Mutating a minibinder against an IrrE N-terminal-like domain-containing protein

The target is the IrrE N-terminal-like domain-containing protein from Candidatus Saccharibacteria bacterium.

Target sequence: MPKILSSVLLLEQLQRDYPKIDFVAANRFSWHGGSRVVSYRPESLSSEKSTHTLLHEVGHALLKHADYTTDIQLLQMEVAAWVKAHELAEAYGITLDQDHIEDCTDSYRDWLHVRSTCPTCYARSLQINQTTYRCHNCQTTWHVTRSRLCRPYRRRNERI

Starting binder sequence: QSLFDFLLSFILDLLKAFKRNSDKDNNEEVADAFIKQFEDLKDLVSDPEDKEEFDRLIKEFIDWRSR

The two are predicted to dock like this:
């Protein structure tokens, strides 16, 4: 059997193997834990990077990822989803680009670094709820946006 | 820089901030939150030796708080 690298064929195989996951066409790749939906972007399915993203979102689905309360918990979930994506890739005979996964990991690191750094004294700080950090050194509080489970590194490239 | 090196640096920065400005008697809830987030970070590490390093760091924090 020829090795099929098309994300369309992979998507069809995933649908057969995981019938309890609803795969829905949308404008992005994502996992929605409440509805057990994996969204995918059909116009992106011809690319090798979409294979990585699709397996990553299925990784979230298989791990039954849902709500999180802190950025660290989200990071834990994202890293675990990549581990599951590697397992899936092995099962489907797909070679993942490790440089791409490292780029995603770097984006998680940069994202957490920016959000957790006190704007007044630059001390590393702890999150006190989903949208707020507080510095233990100088008592400054600041707000952060809620994170999404996909594609965090592209948004950083659009910022200063 | 690997994700482990970043997580280690992140934890060391947090420990430094706590040691510098913490009133040990007034920070029990914050210390508990720190330990929980530390344990969550440890779960990201697959290498047993690296897990032992995280355990050593949290023990150092607990020992520091008890002095």
């Amino acid at each position: 059997m020829p090795k099929i690298l098309s994300s369309v064929l992979l998507l069809e195989q995933l649908q057969r193997d995981y019938p309890k996951i609803d795969f829905v066409a949308a404008n992005r790749f994502s996992w929605h834990g409440g509805s057990r939906v994996v969204s995918y972007r059909p116009e992106s399915l011809s690319s090798e990077k979409s294979t990585h993203t699709l397996l990553h979102e299925v990784g979230h689905a298989l791990l039954k990822h849902a709500d999180y309360t802190t950025d660290i918990q989200l990071l834990q979930m994202e890293v675990a989803a990549w581990v599951k994506a590697h397992e899936l890739a092995e099962a489907y005979g797909i070679t993942l680009d490790q440089d791409h996964i490292e780029d995603c990991t770097d984006s998680y690191r940069d994202w957490l670094h920016v959000r957790s750094t006190c704007p007044t004294c630059y001390a590393r700080s702890l999150q006190i709820n989903q949208t707020t950090y507080r510095c233990h050194n100088c008592q400054t509080t600041w707000h952060v946006t809620r994170s999404r489970l996909c594609r965090p590194y592209r948004r950083r490239n659009e910022r200063i | 820089q690997s994700l482990f090196d970043f997580l280690l640096s992140f934890i060391l920065d947090l420990l430094k901030a706590f040691k510098r400005n913490s009133d040990k008697d007034n920070n029990e809830e914050v210390a508990d939150a720190f330990i929980k987030q530390f344990e969550d970070l440890k779960d990201l590490v697959s290498d047993p030796e690296d897990k032992e390093e995280f355990d050593r760091l949290i023990k150092e924090f607990i020992d520091w708080r008890s002095r």

All structures and binding outcomes here are computational predictions, not measurements.

Candidate 1. The mutation is L14->F, in the binder's first helix. The starting design has no reliable placement on the target, so the leucine's contacts are unknown. The model says the interface strengthens, and this becomes the parent sequence. F14 rests against target L126 and H136, where its larger hydrophobic surface probably helps anchor the helix.

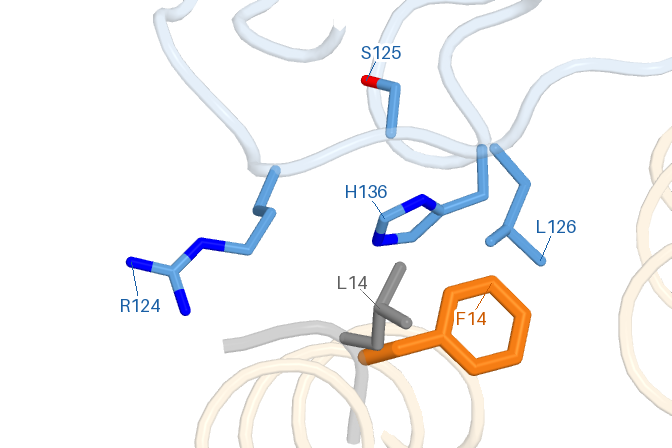
L14->F, with the old side chain gray, the new one orange, and target R124, S125, L126 and H136 blue. Throughout, dashed lines are the polar contacts of just the one model drawn; only those that persist from model to model count as bonds in the text.

Candidate 2. F6->H replaces a ring lying against target R109, L112, H113 and R124, while V30->A shortens a second-helix contact with target L126 and R134. The prediction is a regression from the parent sequence. The binder cannot be placed reliably; lost hydrophobic surface at either position could be responsible.

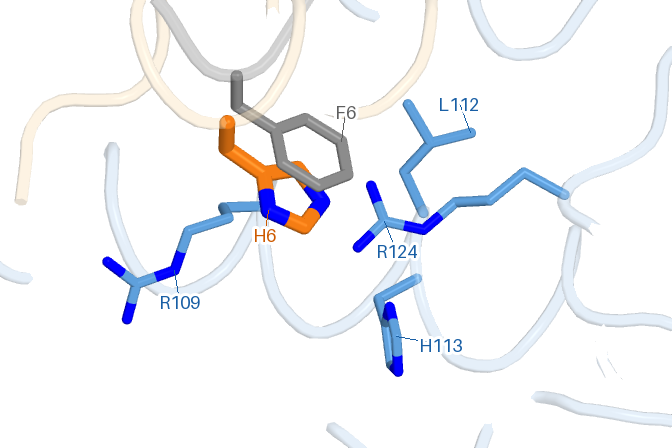
F6->H beside target R109, L112, H113 and R124.

Candidate 3. A33->L, Q37->R and D40->G alter the second helix. A33 touches target I128, Q37 meets target T70 and hydrogen-bonds to the Q127 backbone, and D40's backbone bonds to target Q76. If you make these mutations, predicted binding goes down. No dependable complex emerges. Arginine may disrupt the glutamine's bond, or glycine may loosen the helix.

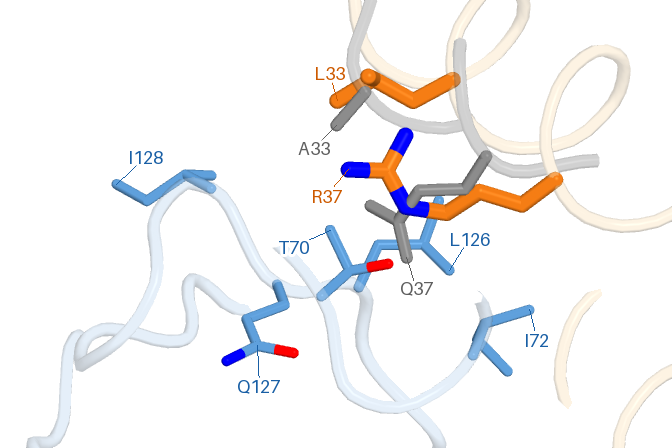
Q37->R and A33->L near target T70, Q127 and I128.

Candidate 4. F6->Y, V30->Y and A33->I enlarge residues facing the target's R109 patch, L126 and R134, and I128, respectively. The computed binding call is greatly improved, and all three enter the parent sequence. Y6 keeps most of the ring's contacts and hydrogen-bonds to target H113. Y30 lies against target I128 and R134, while I33 only grazes the surface. The new hydroxyl bond and fuller packing plausibly help, but no mutation earns the credit alone.

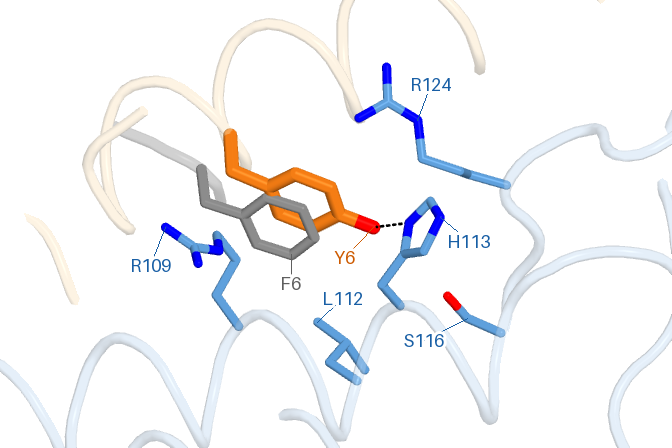
F6->Y beside target R109, H113 and R124.

Candidate 5. F14->Q, A17->R and Q37->I come together. F14 covers target L126 and H136, A17 skims target H136 and N137, and Q37 contacts target T70, I72 and L126 while bonding to the Q127 backbone. With these applied, binding is expected to be sharply reduced. The binder's placement becomes uncertain, perhaps because position 14 turns polar and isoleucine cannot supply Q37's side-chain hydrogen bond.

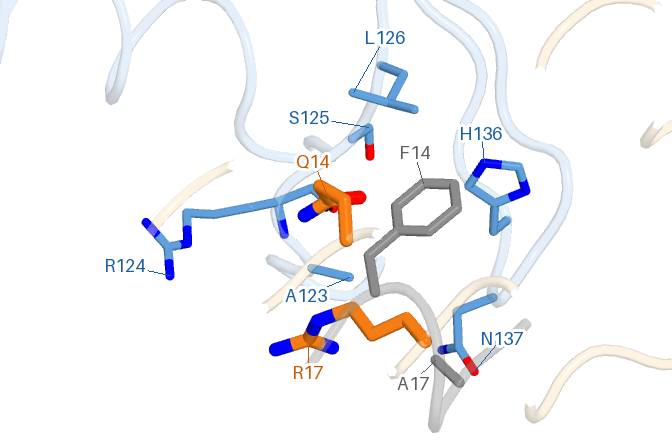
F14->Q and A17->R near target L126, H136 and N137.

Candidate 6. S2->E, Y6->W and F14->L change a serine brushing target R109, the tyrosine bonded to target H113, and the ring on target L126 and H136. The model says the interface weakens. E2 forms a salt bridge with target R109 but approaches the target's negative D106. W6 lacks the H113 bond, and L14 misses H136. These costs may outweigh the new charge pair.

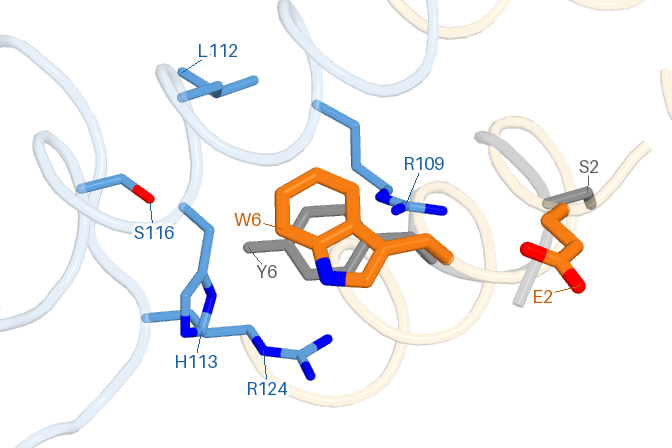
Y6->W and S2->E near target R109, L112 and H113.

Candidate 7. L3->T, N27->T and Q37->S affect packing against target R109, hydrogen bonds to target R134 and H136, and the bond to target Q127, respectively. The prediction is a large regression from the parent sequence. There is no trustworthy complex to inspect, though these short side chains may fail to reach the old partners.

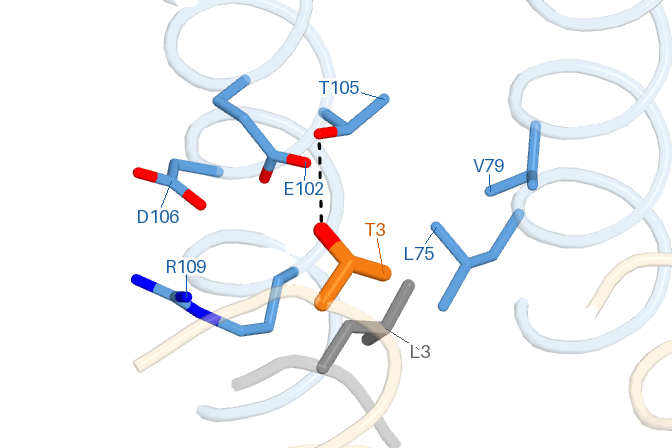
L3->T near target L75, T105 and R109.

Candidate 8. The mutations are Y6->L, N27->H and Y30->E. Y6 bonds to target H113, N27 bonds to target R134 and H136, and Y30 covers target I128 and R134. If you make all three, predicted binding drops steeply. L6 loses H113, and H27 finds no lasting partner. E30 forms a salt bridge with target R134, apparently too little to offset the lost rings and hydrogen bonds.

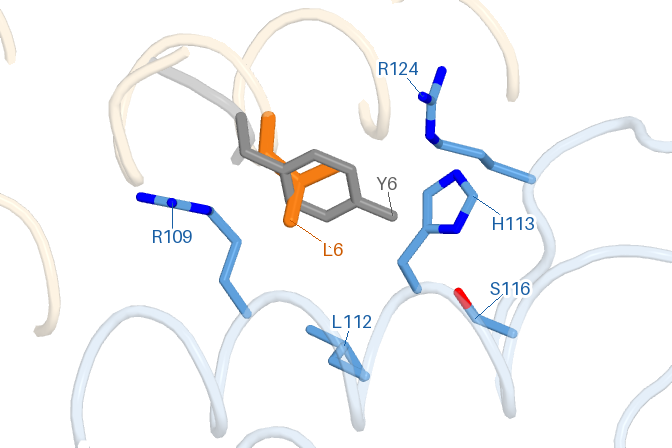
Y6->L beside target R109, H113 and R124.

Candidate 9. Y6->E, A17->D and N26->T replace the ring among target R109, H113 and R124, the alanine near target H136, and a loop residue whose backbone bonds to target R134. The computed binding call is roughly unchanged, and the parent sequence stays. The binder shifts: E6 bonds to target H113, T26 bonds to target R134, and binder F4 meets target L75 and R109. This rearrangement may compensate for the missing ring.

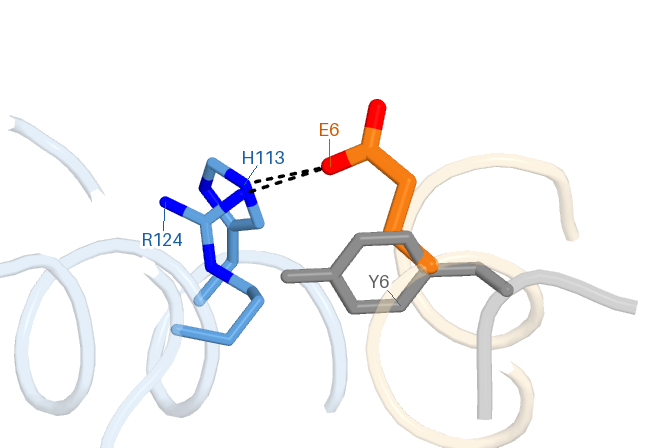
Y6->E near target H113 and R124, with the old binder overlaid on the new pose.

Candidate 10. A17->Q alone lengthens a residue that only skims target H136 and N137. With it applied, binding is expected to be reduced. Q17 hydrogen-bonds to target H136, but binder R20 and N27 lose their bonds to target N137 and R134, respectively. In this parent sequence, accommodating glutamine seems to cost more than it returns.

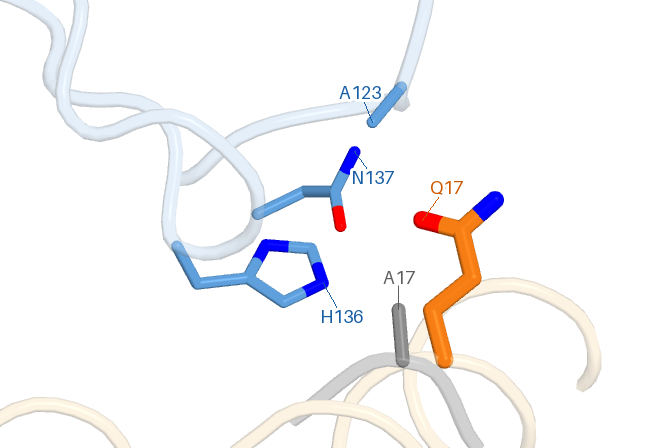
A17->Q beside target A123, H136 and N137.

Candidate 11. N26->E, L44->I and E60->A change the loop residue beside target R134, a leucine against target L75, Q76 and V79, and a third-helix residue without lasting target contact. The model says the interface stays about as strong, and none is carried forward. I44 keeps the same partners. E26 forms a salt bridge with target R134, possibly offset by binder N27 losing its hydrogen bonds.

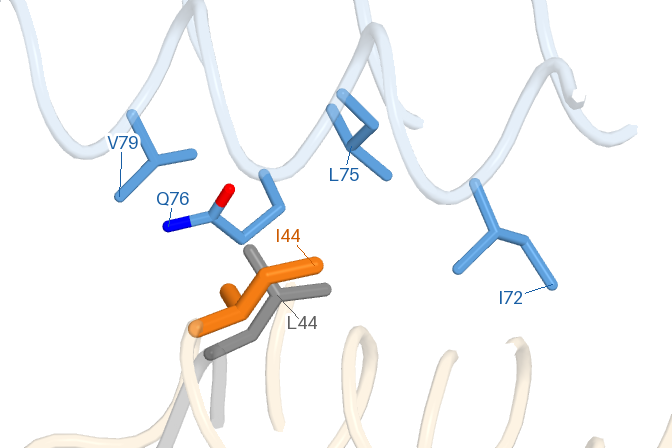
L44->I beside target L75, Q76 and V79.

Candidate 12. N26->I puts a branched hydrophobic residue where the binder's loop backbone bonds to target R134. The prediction is a regression from the parent sequence. I26 touches R134 without that bond, and binder N27 loses its hold on target R134 and H136. Packing alone probably compensates less well than the salt bridge that glutamate makes here.

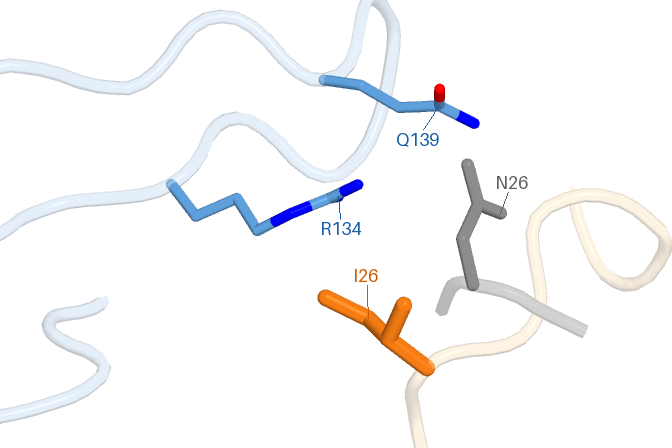
N26->I beside target R134 and Q139.

Candidate 13. L3->A, L41->V and L44->F replace leucines touching the target at R109, at I72, and at L75, Q76 and V79, respectively. If you make these mutations, predicted binding falls a long way. No reliable arrangement emerges. Shrinking two side chains while enlarging another may spoil the fit against the target's helices.

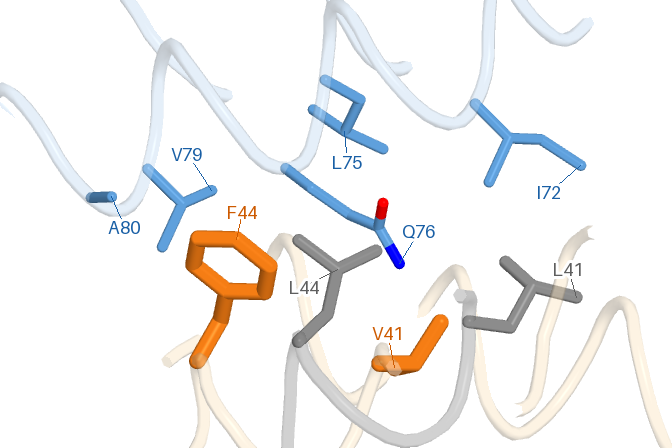
L44->F and L41->V near target I72, L75, Q76 and V79.

Candidate 14. F14->I and L44->I change the ring on target L126 and H136 and the leucine on target L75, Q76 and V79. The computed binding call is improved, and both join the parent sequence. I14 keeps the ring's partners and adds target R124 and S125, while I44 retains the leucine's. Position 14 looks the likelier contributor, although neither mutation is tested alone.

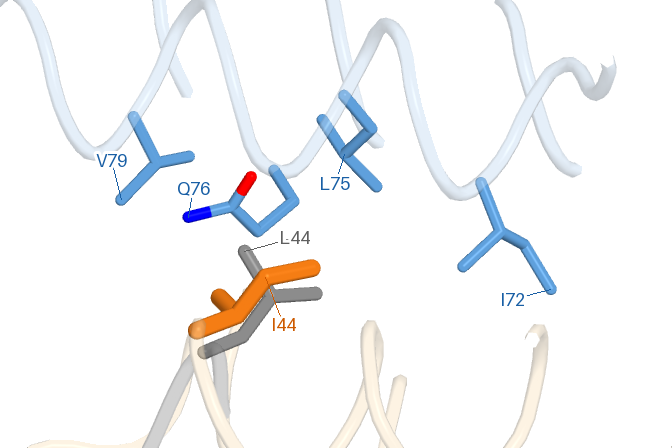
L44->I among target I72, L75, Q76 and V79.

Candidate 15. F10->K, A17->Q and S46->Q come together. F10 nestles among target I72, L112, S116, R124 and L126, A17 now touches target H136, and S46 has no regular partner. With these applied, binding is expected to be reduced. K10 hydrogen-bonds to target S116 and the S125 backbone, Q17 bonds to target H136, and Q46 grazes target V83. The ring's lost hydrophobic contacts are a plausible cost.

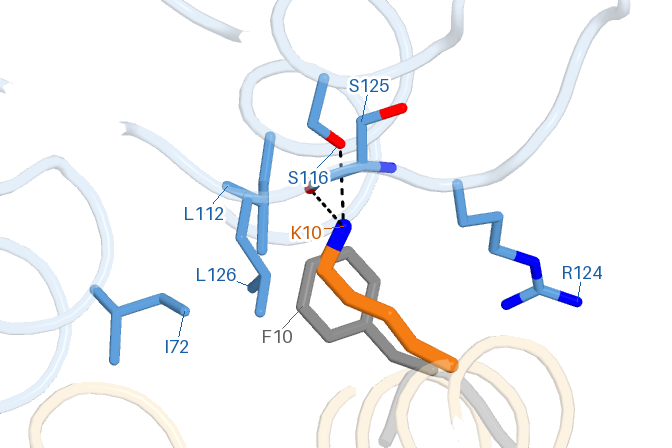
F10->K near target I72, L112, S116, R124 and L126.

Candidate 16. L12->E and A31->G alter residues without lasting target contacts, while N26->L replaces one now only brushing target R134. The model says the interface is about as strong as before, so the parent sequence stays. L26 settles against target R134 and H136, but binder A17 leaves H136 and binder I33 leaves target N129. The gains and losses may cancel.

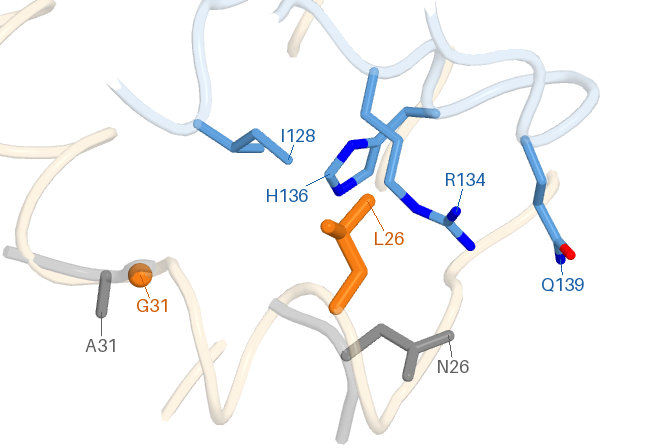
N26->L and A31->G near target I128, R134 and H136.

Candidate 17. The mutations are S9->E, A17->Q and L41->I. S9 hydrogen-bonds to target R124, A17 touches target H136, and L41 touches target I72. The prediction is an improvement, and all three enter the parent sequence. E9 forms a salt bridge with target R124, Q17 bonds to the target backbone at R124 and N137, and I41 meets target Q76. Glutamine at 17 is unfavorable alone in an earlier parent sequence, so it may depend on its neighbors, or the other mutations may supply the gain.

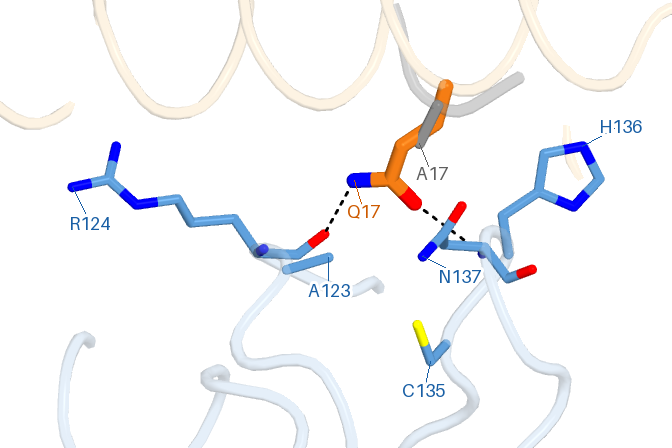
A17->Q beside target R124, H136 and N137.

Candidate 18. F10->K alone replaces the ring against target L112, S116 and R124. If you make this mutation, predicted binding goes down. K10 again bonds to target S116 and the S125 backbone but loses target L112. Those bonds probably cannot repay the lost packing and the cost of partly burying a positive charge beside target R124.

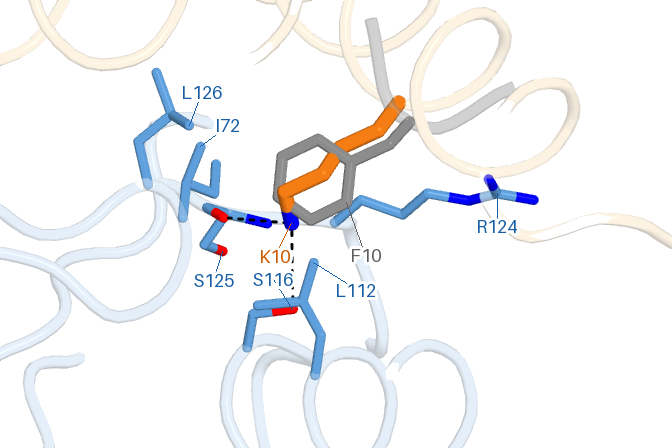
F10->K near target L112, S116, R124 and S125.

The best design is candidate 17, predicted to bind far better than the start and with a confidently modelled interface. It carries F6->Y, S9->E, L14->I, A17->Q, V30->Y, A33->I, L41->I and L44->I.

Final binder sequence: QSLFDYLLEFILDILKQFKRNSDKDNNEEYADIFIKQFEDIKDIVSDPEDKEEFDRLIKEFIDWRSR

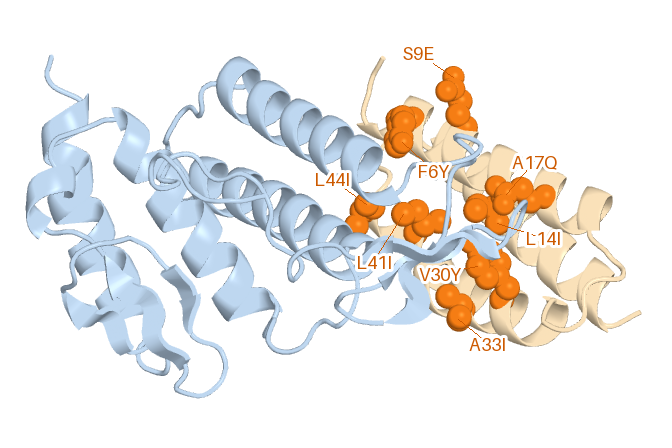
The final complex, with the target pale blue, the binder pale orange, and side chains differing from the start as orange spheres.

On the binder's first helix, the predictions favor hydrophobic packing edged by polar contacts. Tyrosine at 6 offers both a ring and a hydrogen bond to target H113, although glutamate is tolerated in a shifted complex with other mutations. Phenylalanine at 10 covers target L112 and S116, and isoleucine at 14 fits target S125 and L126. Alongside them, the favored combination has an acid at 9 for target R124 and glutamine at 17 for the target backbone.

On the second helix, the predictions favor tyrosine at 30 and isoleucine at 33 around target L126, glutamine at 37 reaching the target's Q127 backbone, and leucine or isoleucine at 41 and 44 against the target helix bearing Q76. Most of these preferences come from grouped mutations and remain tentative.

The predictions disfavor lysine at binder position 10 and isoleucine at 26, along with combinations that shrink L3, make position 14 polar or replace Q37. Against this target, a new hydrogen bond or salt bridge often fails to improve predicted binding when existing packing or neighboring bonds are lost in exchange.